The target is copper chaperone CopZ from Flavobacterium, and the sequence may be one domain of it.

Target sequence: MTTTLSVQNLKCGGCAHTITQQLRAMEALQNVIVDLQQGTVSVTYQNESDLENITQKLKKMGYPVRGEANTLSDQAHSLVSCVMGKLAR

Starting binder, 89 residues: SLSAEEREREITSTLSRMVDEDIGNLDLYKMEFTHAMVGFAEAIAGMSRRERRRAIRRNRRAMDRVIARAPPEIREAFEEMARGVEEMQ

The predicted pose of the binder on its target:
Amino acid sequence: MTTTLSVQNLKCGGCAHTITQQLRAMEALQNVIVDLQQGTVSVTYQNESDLENITQKLKKMGYPVRGEANTLSDQAHSLVSCVMGKLAR
Amino acid sequence: SLSAEEREREITSTLSRMVDEDIGNLDLYKMEFTHAMVGFAEAIAGMSRRERRRAIRRNRRAMDRVIARAPPEIREAFEEMARGVEEMQ
């Protein structure tokens, strides 16, 4: 199953690296594609319950799906993820 | 449970300690700074706009001292984080 999620705060290549790294660490996830231009994360997974876990992981990383609350804490997490993702390359 | 102002002062104290201590472990230095940045954003999320602005000014001075002492390979990344936190208005 493949779902494309529109997320907030997705603005730089470091963000894409961090998201890809963190989501690929999840056992249930088969593929991750991040599109900076559209602000989307496309995920391939096996079970519908896995999508909920993926969405919660994105929220914790500071990338709430469009329509969810986007707090200063979320924005801070995404900033840190972006910068640390650049350093990890 | 600490108030927003107490949490902000604790973060500033942590940054001051990083300046005073000779942290030779690069991974530890990164972890301390990034943890401080997220903690600061969370602390100011509960403040008024006026209080946030003053807290940001105080904390930016502490951040700049840490950045100035940071190993060269991470200095630009830390500067990017500091700027990002300031712009979260």

The structures here are computed, and so is every reported effect on binding: each rests on a modelled interface, not on an experiment.

## Trial 1: E73→N, A77→V, M88→N

This candidate changes three binder residues: E73 and A77 on helix 4, and M88 in the loop after it. The model doesn't settle on a binding pose for the template, so there is no reliable account of what the old residues touch.

The result is a predicted loss, and the template stays as it is. The candidate has no trustworthy pose either, so the contacts can't explain the drop. The edits remove a negative charge, enlarge a small side chain and replace a greasy one with a polar one, and nothing separates their effects.

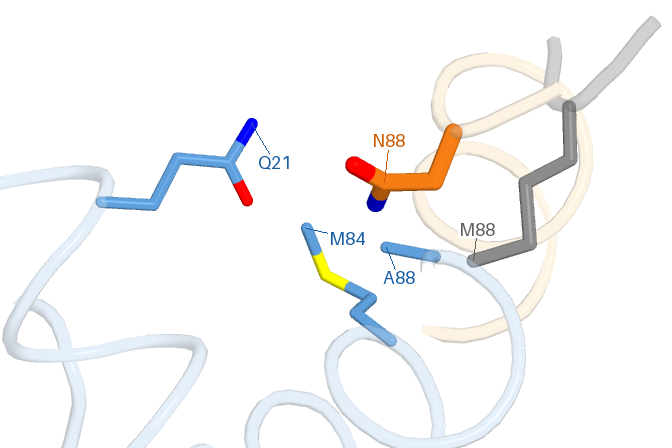
Close-up of M88→N with the old binder laid onto the new pose: the old side chain is gray, the new one orange, and target residues Q21, M84 and A88 are blue. Dashes in these pictures mark polar contacts in a single prediction; the text counts only contacts that most of the models share.

## Trial 2: I74→N, A77→M, E80→R

All three edits sit on binder helix 4. I74 becomes polar, A77 becomes long and hydrophobic, and E80 swaps a negative charge for a positive one. The old contacts remain unknown, for want of a dependable pose.

This combination is expected to reduce affinity, so none of it is carried forward. The new side chains can't be placed reliably against the target. Reversing a charge can matter a great deal beside charged residues, but here that is only a possibility, and the other two edits could be equally responsible.

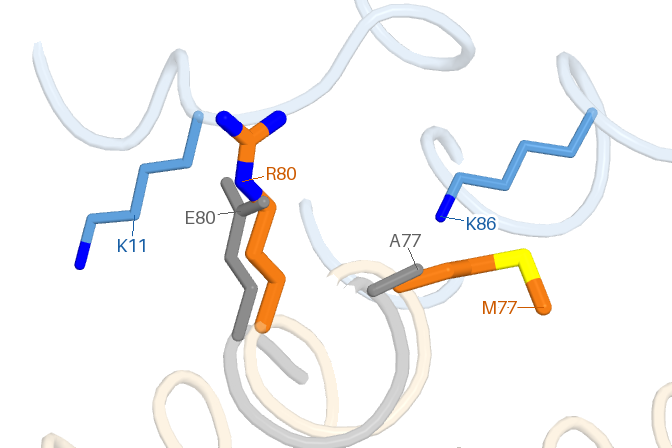
Close-up of E80→R and A77→M with the old binder laid onto the new pose, near target residues K11 and K86.

## Trial 3: A41→Y, A77→G

A41 is on binder helix 2 and A77 on helix 4. One alanine gains a large aromatic ring, while the other loses its only side-chain carbon. What either alanine touches in the template is still unresolved.

The model returns a predicted loss, and the template is unchanged. With no clear pose for the candidate, it isn't possible to say whether the added bulk, the lost methyl or both are to blame.

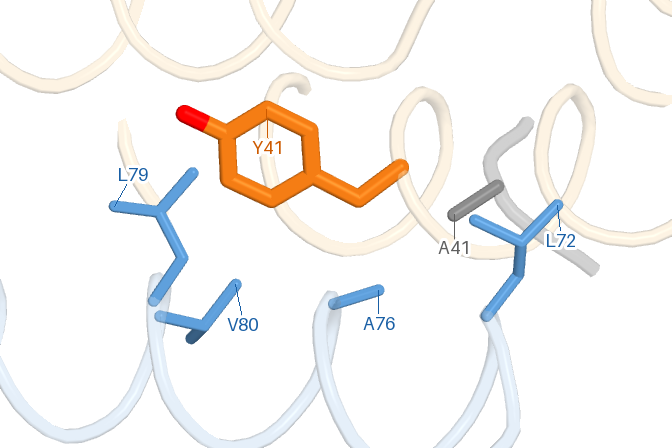
Close-up of A41→Y, with target residues L72, A76, L79 and V80.

## Trial 4: A41→M, E42→T

These are neighbors on binder helix 2. A41 gets a longer, flexible hydrophobic side chain, and E42 gives up its charge for a smaller polar group. Neither has a known partner on the target.

Affinity is expected to fall, and both edits are dropped. The candidate's pose is as uncertain as the template's, so the contacts offer no reason, and the two changes can't be told apart.

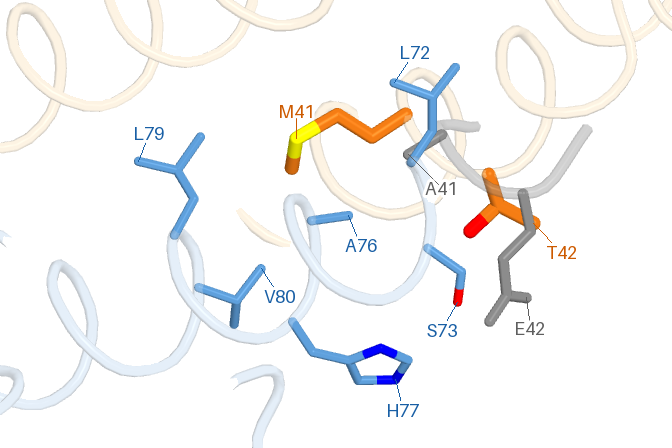
Close-up of A41→M and E42→T, with target residues L72, S73, A76, H77, L79 and V80.

## Trial 5: A41→M, E80→M

A41→M appears here with a different partner: E80 on binder helix 4 also becomes methionine, trading a negative charge for a neutral, hydrophobic chain. The template still gives no firm contacts for either position.

This is another predicted loss, and the template stands. A41→M has now been part of two losing pairs, which counts mildly against it but doesn't isolate it. No settled pose is available to explain the result.

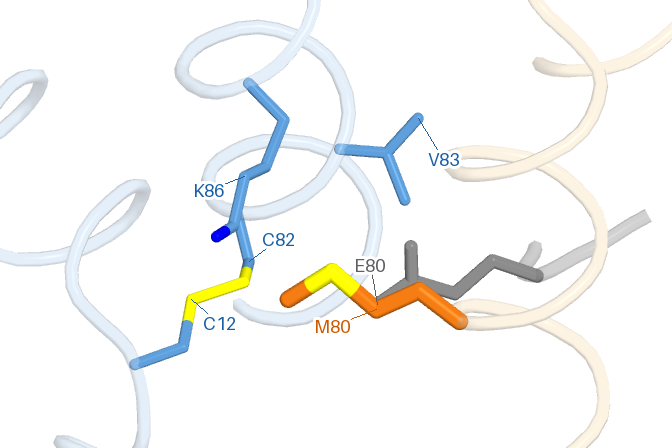
Close-up of E80→M, with target residues C12, C82, V83 and K86.

## Trial 6: T14→V

This is a single edit on binder helix 1. Threonine and valine are close in size, but valine has a methyl where threonine has a hydroxyl. T14's surroundings in the complex are not known with any confidence.

The outcome is a large predicted gain, and T14→V becomes part of the template. V14 makes no lasting contact with the target, so the benefit doesn't come from a new direct interaction. A more hydrophobic residue may suit the binder's own packing better, but that is an inference the target contacts can't confirm.

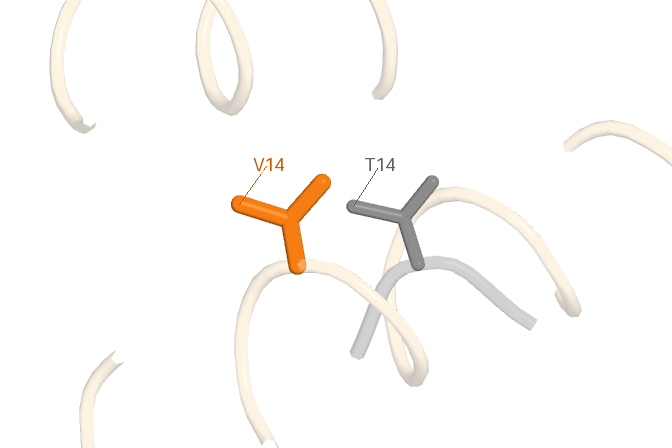
Close-up of T14→V with the old binder laid onto the new pose; no target residue is close enough to be drawn.

## Trial 7: F33→L, V85→L

The template now has a usable pose, so old contacts can be described. F33, on binder helix 2, rests against the target's V80 and M84. V85, on helix 4, only grazes the target's L79.

Together the edits are expected to enhance affinity, and both join the template. L33 keeps V80 and M84, and L85 still touches L79 only lightly. Elsewhere, binder A77 gains L87 and E80 gains C12, while I74 and F78 lose L87 and M81 loses L79. Leucine probably suits the hydrophobic patch at V80 and M84 with less bulk than phenylalanine, though the pair can't be split.

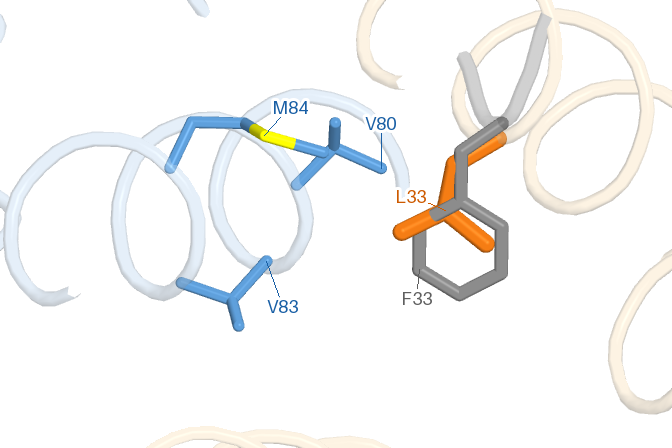
Close-up of F33→L, with target residues V80, V83 and M84.

## Trial 8: A45→Y, A77→W, Q89→H

A45, on binder helix 2, lightly meets the target's L72. A77, on helix 4, lies against K86 and L87. Q89, in the final loop, makes a hydrogen bond to Q75 through its backbone.

The candidate shows a large predicted loss, and the template keeps all three original residues. The model no longer finds a dependable pose, so no new contacts can be listed. Two small residues at the interface have become large aromatics, and crowding is a reasonable suspicion. Q89→H changes at the same time, however, so no single edit takes the blame.

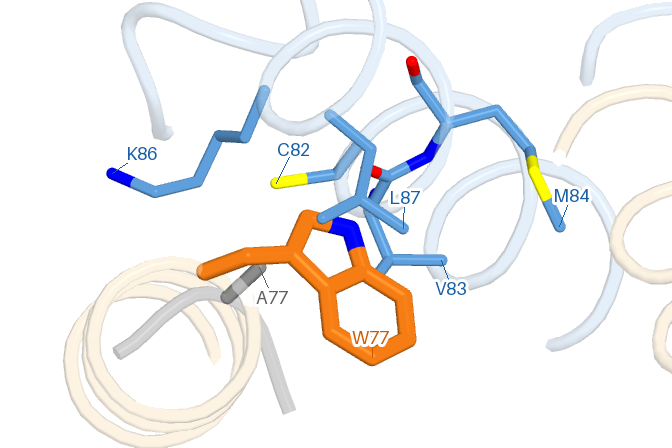
Close-up of A77→W laid onto the earlier design's pose, with target residues C82, V83, M84, K86 and L87.

## Trial 9: A43→K

A43 is on binder helix 2 and has no stable contact with the target. The edit replaces a small neutral side chain with a long, positively charged one.

Predicted affinity is essentially unchanged, and the template keeps A43. K43 doesn't establish a target contact either. That probably explains the flat result: this position appears to have little direct say in binding.

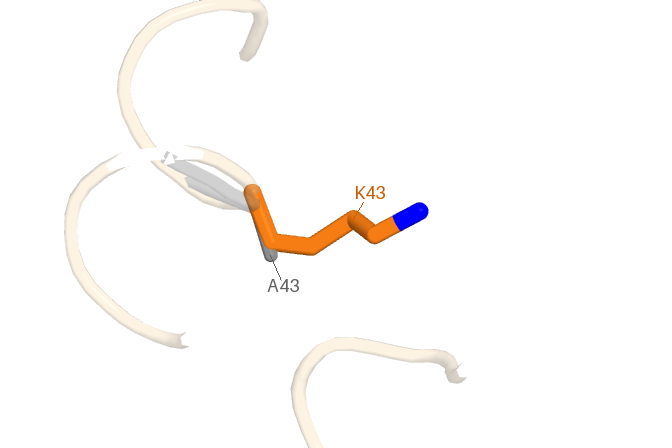
Close-up of A43→K; no target residue is close enough to be drawn.

## Trial 10: I23→L, V66→I

I23, in a binder loop, sits against the target's L87. V66, on helix 3, has no steady partner there. Both edits are conservative, exchanging one aliphatic side chain for another.

The model predicts no meaningful change, so neither edit is carried forward. L23 loses the contact with L87, and I66 remains without one. The I23–L87 contact therefore looks dispensable, with the caution that V66→I could be masking a small effect.

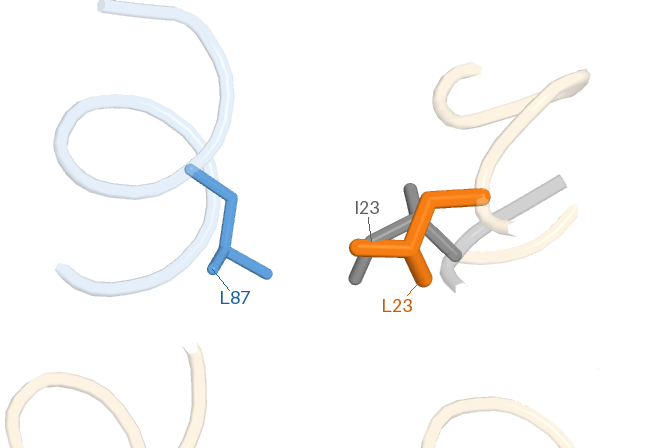
Close-up of I23→L, with target residue L87.

## Trial 11: T34→I, I74→T

This candidate makes one position greasier and another more polar. T34, on binder helix 2, lightly touches the target's H77 and V80. I74, on helix 4, has a similarly light contact with L87.

It comes out as a predicted loss, and the template is kept. I34 makes fuller contact with H77 and V80, while T74 still only skims L87. M81 picks up L79 and M88 picks up A76, but I23 loses L87 and L33 loses M84. Better local contact at 34 evidently doesn't rescue the whole. The lost hydrophobic contacts may contribute, though neither edit is isolated.

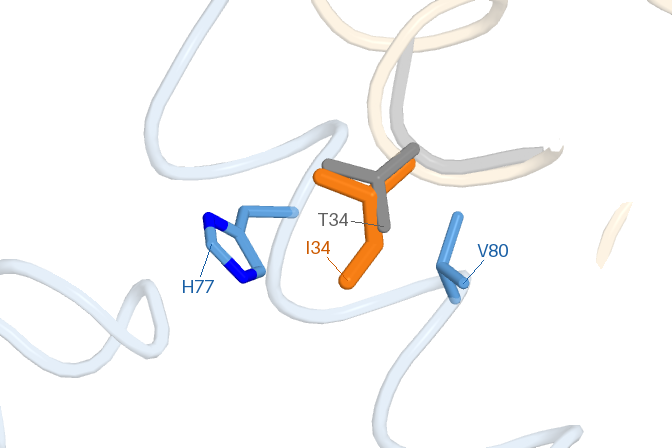
Close-up of T34→I, with target residues H77 and V80.

## Trial 12: R7→Y, I23→L, N59→L

I23→L returns with two new companions. I23 rests against the target's L87, while R7 on binder helix 1 and N59 on helix 3 have no lasting target contact. Those two edits replace a charged and a polar residue with an aromatic and an aliphatic one.

The set is expected to enhance affinity, and all three edits enter the template. None of the new residues holds a steady target contact, and L23 again gives up L87. The contacts therefore don't explain the gain. I23→L brought no change alongside V66→I, which hints that R7→Y or N59→L matters more, but no variant proves it.

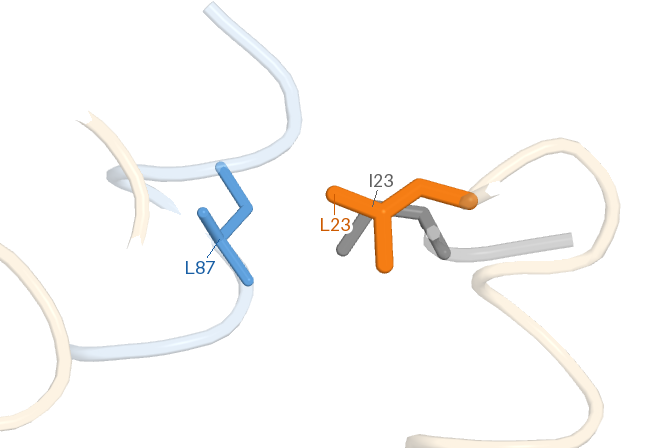
Close-up of I23→L, with target residue L87.

## Trial 13: Y29→V, V38→I, M81→F

Y29 and V38 are on binder helix 2. Y29 touches the target's M84 lightly, and V38 lies against H77. M81, on helix 4, sits on V83.

The trio gives a predicted loss and is set aside. V29 meets M84 more fully, I38 keeps H77, and F81 reaches L79 and V80 as well as V83. Yet L33 loses M84, L26 trades L87 for M84, and the salt bridge between binder E76 and target K86 disappears. Losing that charge pairing may outweigh the extra hydrophobic contact, but three edits changed together.

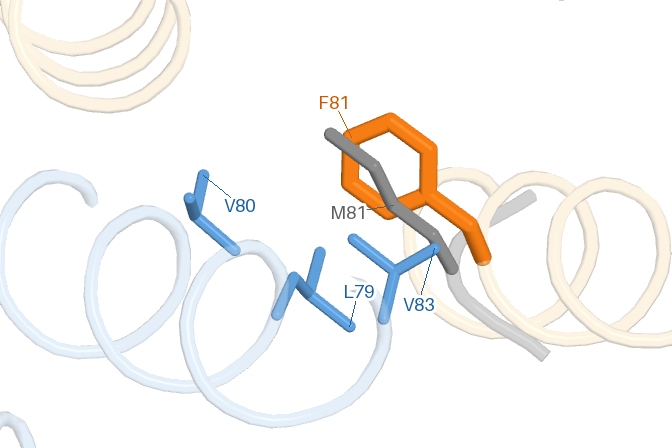
Close-up of M81→F, with target residues L79, V80 and V83.

## Trial 14: L33→Y, E80→F

L33, on binder helix 2, contacts the target's V80 and M84. E80, on helix 4, lies against C12, C82 and K86, and also forms a salt bridge with K86. Both positions receive aromatic side chains.

Affinity is expected to drop, and the template stays put. Y33 and F80 touch the same target residues as before, but F80 can't form a salt bridge, and E76 loses its own with K86. The likely cost is uncharged bulk where the target's lysine offers a positive charge, though L33→Y may share responsibility.

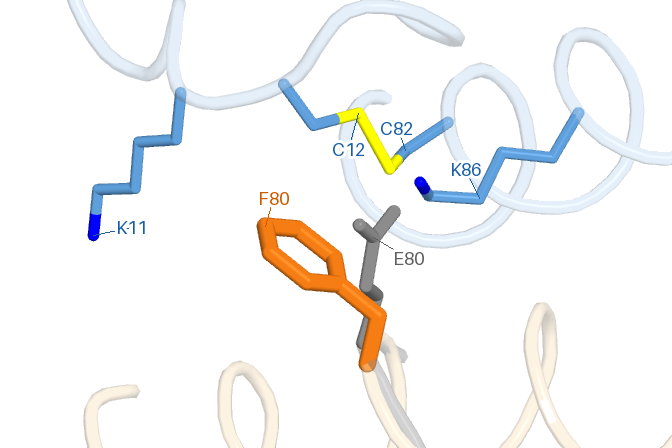
Close-up of E80→F, with target residues K11, C12, C82 and K86.

## Trial 15: Q89→E

Only the binder's last residue changes. Q89 hydrogen-bonds to the target's Q75 through its backbone, and the edit gives its side chain a negative charge.

The prediction is level with the template, which keeps Q89. E89 retains the same backbone hydrogen bond. Since the side chain isn't making that bond, it is plausible that glutamine and glutamate serve equally well here.

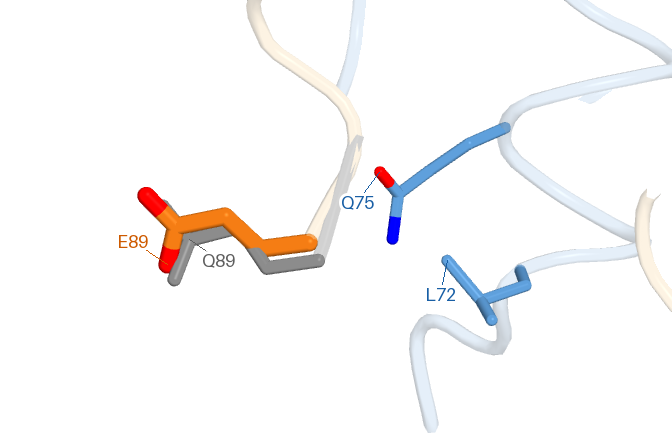
Close-up of Q89→E, with target residues L72 and Q75.

## Trial 16: L33→I, E73→Y, G84→E

L33, on binder helix 2, covers the target's V80 and M84. On helix 4, E73 lightly touches L87 and G84 lightly touches L79.

This is a large predicted loss, and nothing is carried forward. I33 keeps M84 but loses V80, and Y73 still only brushes L87. E84 gains a salt bridge with K11 and fuller contact with L79. Against that, E76 loses its salt bridge with K86, A77 loses K86 and L26 loses A88. A new charge pair doesn't guarantee a better interface if others are lost, though which edit does the damage is unclear.

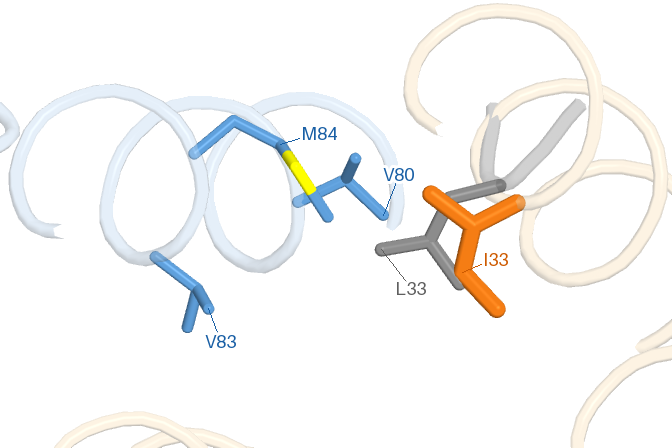
Close-up of L33→I, with target residues V80, V83 and M84.

## Trial 17: T34→Y, A77→E, Q89→L

T34, on binder helix 2, lightly touches the target's H77 and V80. A77, on helix 4, lies against K86 and L87. Q89 makes its backbone hydrogen bond to Q75.

The model gives a large predicted loss, and the template is retained. Y34 makes fuller contact with H77 and V80 and adds S81, including a hydrogen bond. E77 forms a salt bridge with K86, but E76 loses its own and E80 no longer rests against that lysine. L89 loses Q75, and L33 loses M84. One likely factor is that E77 competes for a positive charge already served by its neighbors.

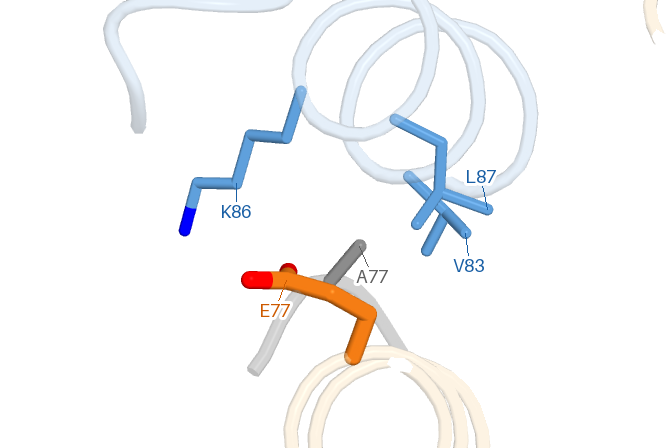
Close-up of A77→E, with target residues V83, K86 and L87.

## The design that comes out on top

The overall best is the template set in Trial 12. It carries T14→V, F33→L, V85→L, R7→Y, I23→L and N59→L, and shows a large predicted gain over the starting binder.

Final binder: SLSAEEYEREITSVLSRMVDEDLGNLDLYKMELTHAMVGFAEAIAGMSRRERRRAIRRLRRAMDRVIARAPPEIREAFEEMARGLEEMQ

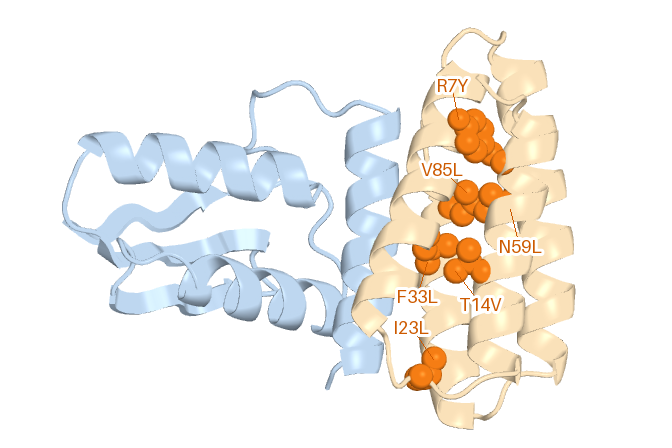
The whole final complex, with the target pale blue, the binder pale orange, and the side chains that differ from the start shown as orange spheres.

## What this target wants from a binder

The predictions favor a hydrophobic face on binder helix 2. L26, L33, M37, V38, A41 and I44 cover the target's L72, H77, V80, M84, L87 and A88. At 33, leucine is the best choice seen: it arrived in a winning pair, while tyrosine and isoleucine appeared only in losing sets. At 41, keep alanine for now; the larger replacements lost, always with a partner edit.

Helix 4 needs negative charge facing the target's K86, supplied by E76 and E80. Arginine, methionine and phenylalanine at 80 all came with predicted losses, though never alone. E76 lost its salt bridge in four losing candidates, so watch that pairing even when editing elsewhere. E87 offers similar charge pairing to K11.

Between those acids, A77 is best left small and neutral. Glycine, valine, methionine, tryptophan and glutamate all featured in losing combinations. Nearby, F78 and M81 give hydrophobic cover to V83, and M88 does the same around L72 and L79. At 89, protect the backbone hydrogen bond to Q75; glutamate is tolerated there.

Avoid judging an edit by its local contacts alone. Larger side chains at 34 touched more of the target, yet their candidates lost. Conversely, T14→V gained greatly with no target contact, so positions away from the interface deserve testing too.